# Side-chain choices in an antibody against a DUF192 protein

The target was a DUF192 domain-containing protein from Oxalobacteraceae: MRHLSIDVPDTEAGRLELMIATSSIERMRGLLGRAALGPRQGMLLPKCGMIHTFGMAYPIDVVYLDRRNRVLKVSPALAPRRMDGHWRARSVLELAAGVAQACGIRPGCALALPGGGGR

The starting binder was an antibody Fv: VH: QVQLVQSGAEVKKPGSSVKVSCKASGGFSNNYVVSWVRQAPGQGLEYLGEVLLIFDVTNYNKKFKGRVTITADKSTSTAYMELSSLRSEDTAVYYCARALIFIGDGSEKDYYWGQGTMVTVSS VL: DVVMTQSPLSLPVTLGQPASISCRSSQSLLGSNGNTYLNWFQQRPGQSPRRLIYKASTRDSGVPDRFSGSGSGTDFTLKISRVEAEDVGVYYCMQDSSNTLTFGQGTKLEIK

The predicted pose of the binder on its target:
Amino acid sequence: MRHLSIDVPDTEAGRLELMIATSSIERMRGLLGRAALGPRQGMLLPKCGMIHTFGMAYPIDVVYLDRRNRVLKVSPALAPRRMDGHWRARSVLELAAGVAQACGIRPGCALALPGGGGR
Amino acid sequence: QVQLVQSGAEVKKPGSSVKVSCKASGGFSNNYVVSWVRQAPGQGLEYLGEVLLIFDVTNYNKKFKGRVTITADKSTSTAYMELSSLRSEDTAVYYCARALIFIGDGSEKDYYWGQGTMVTVSS
Amino acid sequence: DVVMTQSPLSLPVTLGQPASISCRSSQSLLGSNGNTYLNWFQQRPGQSPRRLIYKASTRDSGVPDRFSGSGSGTDFTLKISRVEAEDVGVYYCMQDSSNTLTFGQGTKLEIK
């Protein structure tokens, strides 16, 4: 599991610390079996356009990114026992509930992720 | 129309196990959730657990943790629920229910129930 | 677990009259997307349950319009505008906002 620190659109909110799911198993499991994310933590699921929350004990914010790491959709506080996705998404960012709003992450924003800027 | 056909009634001794099957006439797709619910005589409905086929993810009611195993076989369009270490209070009708799940708003569609399987646990 | 509490547990009704069943959850069933994860089921004598209402107020396919659901948060109501003989049975609310689905105790509707 790789780690990355990124700037967020709201410059006063500080930075996010991301875990990056690097294997197919890590992408499928996501946050299952892990401690709840803190307010500065997230998980990036590359090569992912759809997720589920079955088995989750708490809601999460889900951010869908295109190939240029632009935000396509934010599903805030997605409840357990749900499926969610976006047909154009190339990656998914999972955050603690409320963090997307706190960080200014909204549709149309571009996130400062390496390699994902479409180059 | 889709029908869920469950296996027949069973009489079991305490301490044994029972495995109930649930076959879908229209088949199973990856977008199905199959849930299991029971009803003791004269009582209400109680959730046992479920399987989400697209990710092969199971979820169990903690009350039954360790005693309930839920599986599905897409090639035969059949789901199974196995309850172990049976006791007399497990005497109930066991239902399967199937729903299609659409991505997005989380709506369940085509919610169908099987006919139920009576399981009687007696010494 | 989310506790679901129904009232009344027994509901005798005269044919053609309205009926109302209450359901309360121990926590909010309102999702951030505006959906409310509350369902109503009908179980006629000797039959499997049938879903009537999902998302608190949306009628399932084939459900007569005399059935309606309302409420939000923790307080919900199923109404039957005019009770018919075929409406006899037990009605359950159920929440699907959490991993463990939980049902109310049931309300037995009878014709008096």

Numbering is sequential along each chain; binder residues carry a VH or VL label, and all others belong to the target. The structures and binding effects were computed rather than measured, and may be mistaken.

The site combined strand residues, including M50, H52 and M83, with loops around F54 and R81. VH covered the methionines and aromatic rings with mostly hydrophobic side chains. VH E50 and VH E108 formed salt bridges with R81, and VL D96 with R82, while VL S32 and VL N99 hydrogen-bonded to the target's backbone. Each variant was built on, and compared with, the best design so far, called the baseline.

## 1. VH E50->Y

VH E50->Y, in CDR-H2, left computed binding about the same. The glutamate had rested against F54 and R81 and paired with the arginine's charge. Tyrosine kept both neighbours but traded the salt bridge for a hydrogen bond to the G55 backbone. Nearby, VH V57 gained contact with L32 and F54, while VH I54 lost M83. Gains and losses may have cancelled, and the edit was not kept.

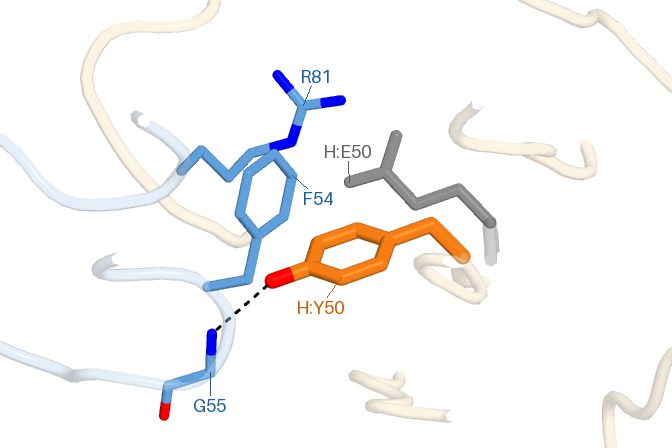
VH E50->Y beside F54, G55 and R81, with the old side chain gray, the new one orange and target residues blue. The close-ups each come from a single predicted structure, whose polar contacts are dashed; the text goes by what most predictions agree on, which may be fewer bonds.

## 2. VH I101->F

With VH I101->F, in CDR-H3, predicted affinity was essentially unchanged. Isoleucine had touched M83, and the larger ring reached F54 as well. The extra hydrophobic contact brought no evident benefit, so the baseline stayed.

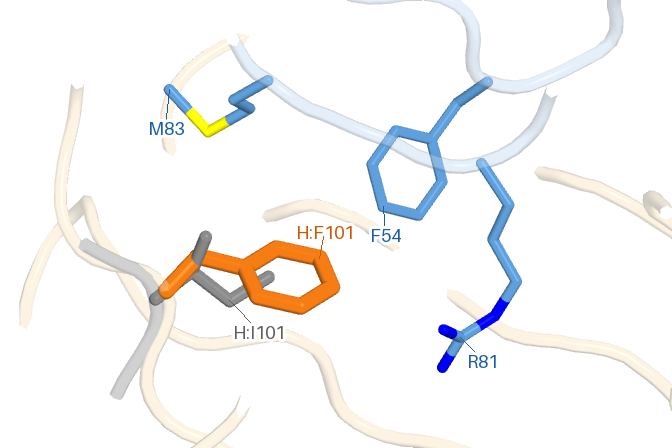
VH I101->F with target F54, R81 and M83.

## 3. VL S32->T and VL S98->I

Together, VL S32->T in CDR-L1 and VL S98->I in CDR-L3 were predicted to weaken binding. VL S32 had hydrogen-bonded to the P76 backbone, while VL S98 only grazed R81. The variant could not be placed reliably on the target, leaving its contacts unknown. Branched side chains may have fitted poorly where the serines sat, but neither edit could be blamed alone. Both were dropped.

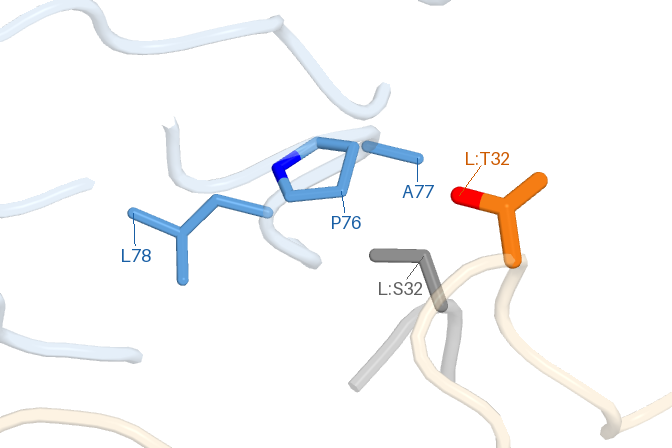
VL S32->T near target P76, A77 and L78.

## 4. VL S32->L and VL N99->F

Combining VL S32->L with VL N99->F sent computed binding sharply down. VL N99, in CDR-L3, had lain against G55 and hydrogen-bonded to the backbone of G55 and M56. No dependable model of the new complex emerged. Leucine and phenylalanine side chains cannot replace such hydrogen bonds, so lost polar anchoring, at P76 or here, was a plausible cause. The baseline stood.

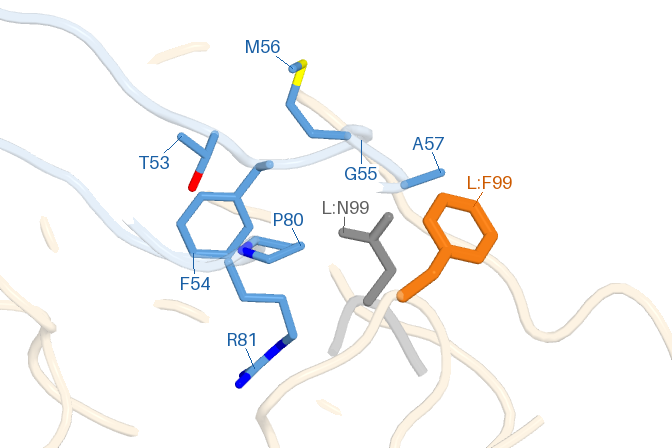
VL N99->F among target residues including F54, G55, M56 and R81.

## 5. VH V57->Y

VH V57->Y, in CDR-H2, was level with the baseline by the score. Valine had contacted H52, and tyrosine spanned both H52 and F54. Elsewhere, VH I103 lost M50 and VL S32 lost its bond to P76, perhaps offsetting the added aromatic contact. Valine was retained.

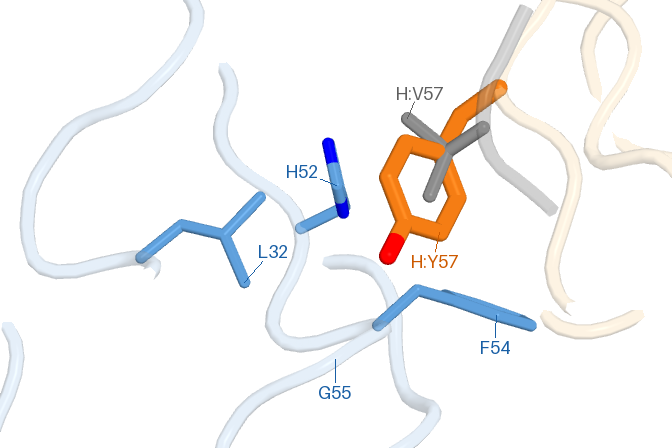
VH V57->Y with target L32, H52, F54 and G55.

## 6. VL S32->G

VL S32->G was predicted to strengthen binding. The serine's hydrogen bond to the P76 backbone gave way to one directly between the main chains of VL G32 and A77. Glycine has no side chain and allows unusual backbone angles, which probably let CDR-L1 settle against this target loop. The variant became the baseline.

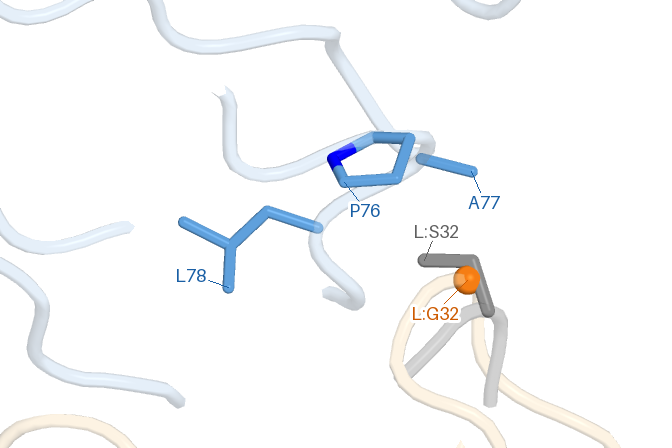
VL S32->G alongside target P76, A77 and L78.

## 7. VL Y37->E

After VL Y37->E, in CDR-L1, predicted affinity was far lower. The tyrosine had lain against A79 and R82; the variant's binding geometry was too uncertain to interpret. Glutamate might seem a natural partner for arginine, but R82 already had VL D96. Removing a broad ring and adding another negative charge may both have hurt, and tyrosine stayed.

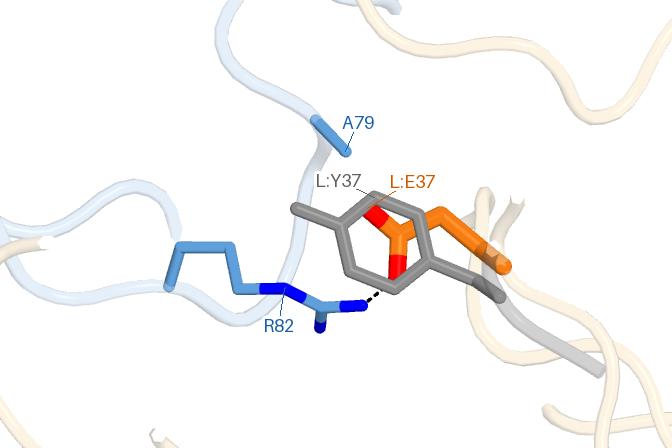
VL Y37->E with target A79 and R82.

## 8. VH N59->H

With VH N59->H, in CDR-H2, computed binding went up. Asparagine had only brushed G55, whereas histidine sat against it. A flat ring plausibly suited the exposed backbone of a glycine. VH I101 also gained contact with F54, although VL N99 lost its hydrogen bond to G55. The edit joined VL G32 in the baseline.

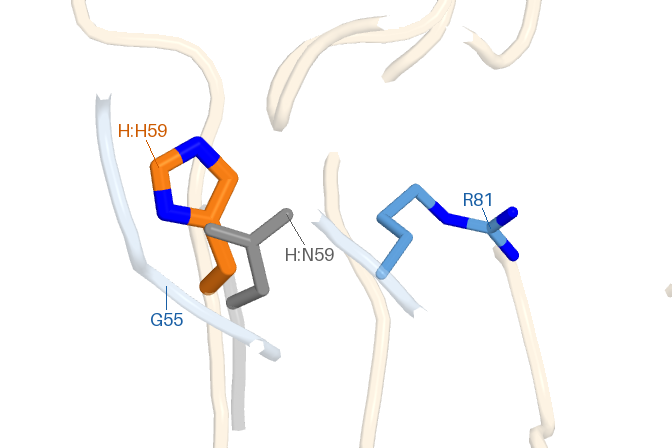
VH N59->H near target G55 and R81.

## 9. VH L52->Y and VH G106->A

The variant carrying VH L52->Y in CDR-H2 and VH G106->A in CDR-H3 was far inferior by the score. Leucine had contacted H52, F54 and M83, but tyrosine kept only F54. The glycine's backbone had hydrogen-bonded to R82, while alanine made no stable contact. VH E50, VH I54 and VH V57 also lost their packing on F54, M83 and H52, respectively. Added bulk at either position may have displaced the loops. Neither edit was kept.

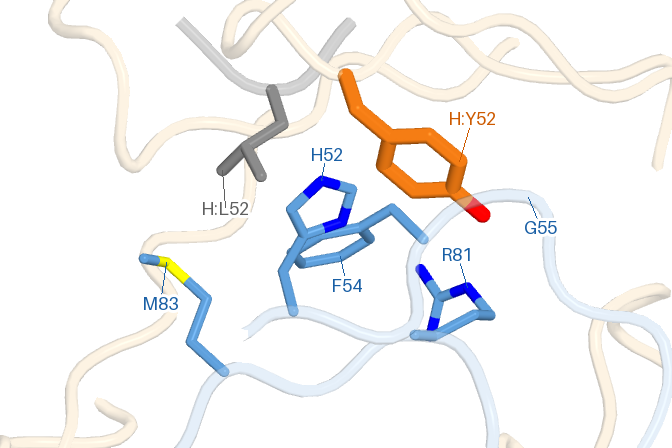
VH L52->Y with target H52, F54, G55, R81 and M83.

## 10. VH I101->V and VH F102->S

For VH I101->V with VH F102->S, both in CDR-H3, predicted affinity was higher. Valine preserved the contacts with F54 and M83, and serine, like the phenylalanine before it, hardly reached M83. VH V57 gained contact with F54. These small differences did not clearly explain the gain, and neither edit could be credited separately. Both entered the baseline.

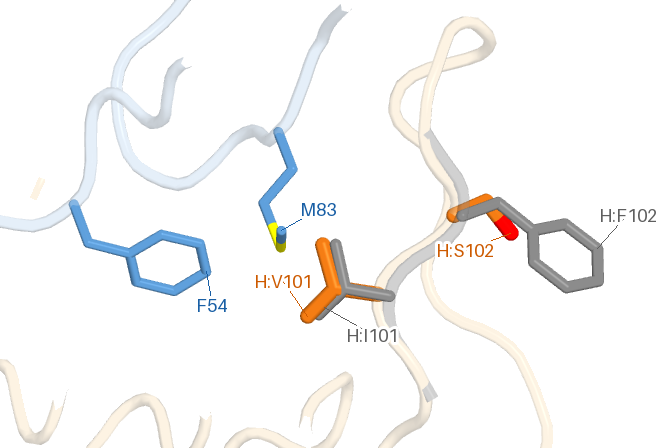
VH I101->V and VH F102->S beside target F54 and M83.

## 11. VH V101->Y

VH V101->Y was predicted to weaken binding. Tyrosine kept F54 but left M83 for R81, to which it hydrogen-bonded. The main-chain bond between VH G104 and M83 also disappeared. Since phenylalanine had been tolerated here in an earlier baseline, ring size alone seemed an unlikely cause; the hydroxyl may have drawn the loop away from M83. Valine remained.

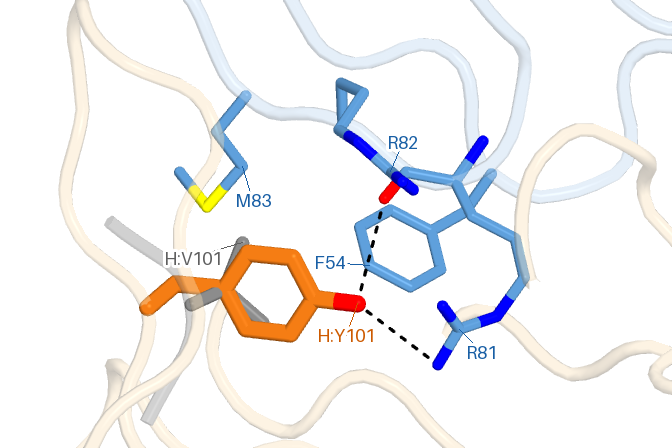
VH V101->Y with target F54, R81, R82 and M83.

## 12. VH G106->L and VL Y37->V

When VH G106->L was paired with VL Y37->V, computed binding went down. The glycine's backbone bond to R82 and the tyrosine's packing against A79 and R82 were replaced by glancing contacts with the arginine. VH I103 and VH G104 lost their hold on M83, and VL G32 its bond with A77. Disturbing the surroundings of R82 apparently loosened both chains, though each edit's share was unknown. The pair was discarded.

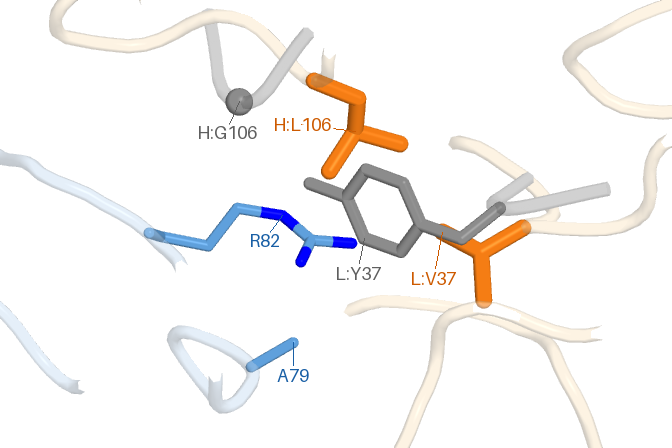
VL Y37->V and VH G106->L near target A79 and R82.

## 13. VH I103->S and VL G32->V

With VH I103->S in CDR-H3 and VL G32->V, predicted affinity was much lower. Isoleucine had covered M50, M83 and D84, whereas serine offered only a hydrogen bond to D84. VL V32 touched A77 but lacked the glycine's main-chain bond. VL N99 regained its bond to G55 but stopped packing against M56, and VH V57 lost F54. Reduced hydrophobic cover, a less accommodating CDR-L1, or both could have caused the drop. The baseline was unchanged.

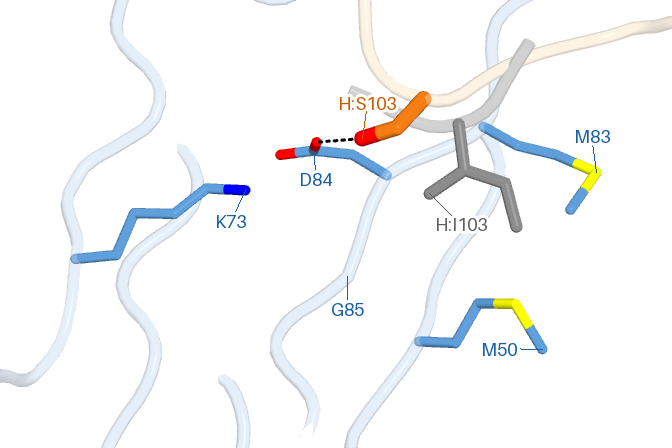
VH I103->S among target residues including M50, M83, D84 and G85.

## 14. VH V33->D and VH L52->I

VH V33->D in CDR-H1, together with VH L52->I, was inferior by the score. Aspartate exchanged valine's contact with F54 for a salt bridge to R81, and isoleucine kept F54 but lost H52. VH F55 gained F54 and M83, while VH V57 lost H52 and VH E50 no longer packed against R81. Another acid for an already paired arginine may have been poor compensation for the disturbed packing. Neither edit was carried forward.

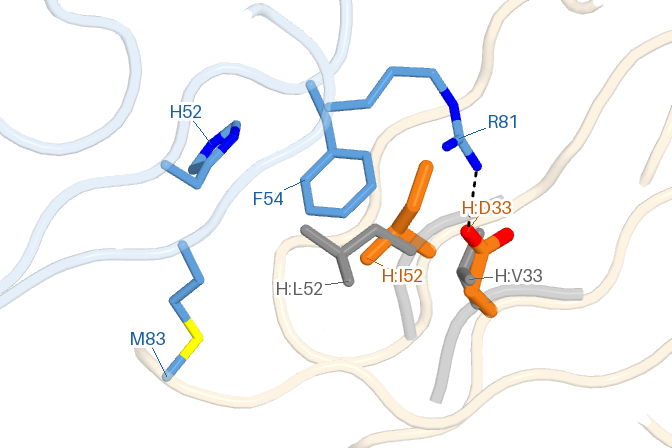
VH L52->I and VH V33->D with target H52, F54, R81 and M83.

## The final design and what the target wanted

The best design carried VL S32->G, VH N59->H, VH I101->V and VH F102->S: VH: QVQLVQSGAEVKKPGSSVKVSCKASGGFSNNYVVSWVRQAPGQGLEYLGEVLLIFDVTHYNKKFKGRVTITADKSTSTAYMELSSLRSEDTAVYYCARALVSIGDGSEKDYYWGQGTMVTVSS VL: DVVMTQSPLSLPVTLGQPASISCRSSQSLLGGNGNTYLNWFQQRPGQSPRRLIYKASTRDSGVPDRFSGSGSGTDFTLKISRVEAEDVGVYYCMQDSSNTLTFGQGTKLEIK

Its predicted affinity was far higher than that of the starting design, and its interface was modelled with confidence.

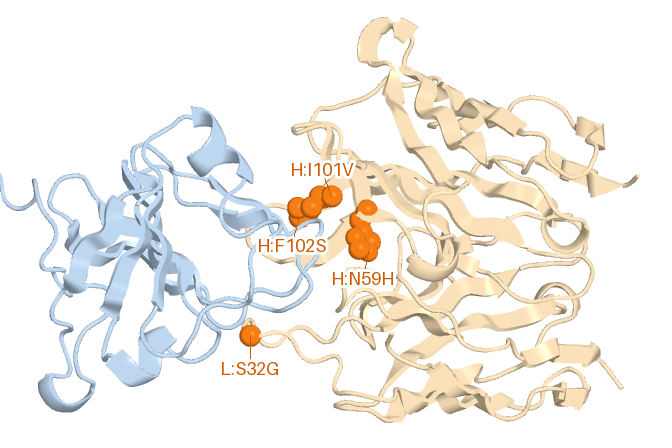
The whole final complex, with the target pale blue, the binder pale orange and side chains that differ from the start as orange spheres.

The predictions favored hydrophobic cover over M50, H52, F54 and M83, supplied largely by VH V33, VH L52, VH V57, VH V101 and VH I103, with a histidine ring at VH 59 against G55. Larger aromatics at VH 57 or VH 101 brought no advantage.

Around R81 and R82, the favored design had acids at VH 50, VH 108 and VL 96, although tyrosine was tolerated at VH 50, and it kept the ring of VL Y37. Backbone hydrogen bonding completed the interface, through glycines at VL 32, VH 104 and VH 106 and through VL N99 reaching the main chain of M56.

Among single edits, the predictions argued against glutamate at VL 37 and tyrosine at VH 101. Less certainly, because these edits came in pairs, they disfavored bulk at VL 32 or VH 106, replacing VH L52 or VL N99, and polar side chains at VH 33 or VH 103.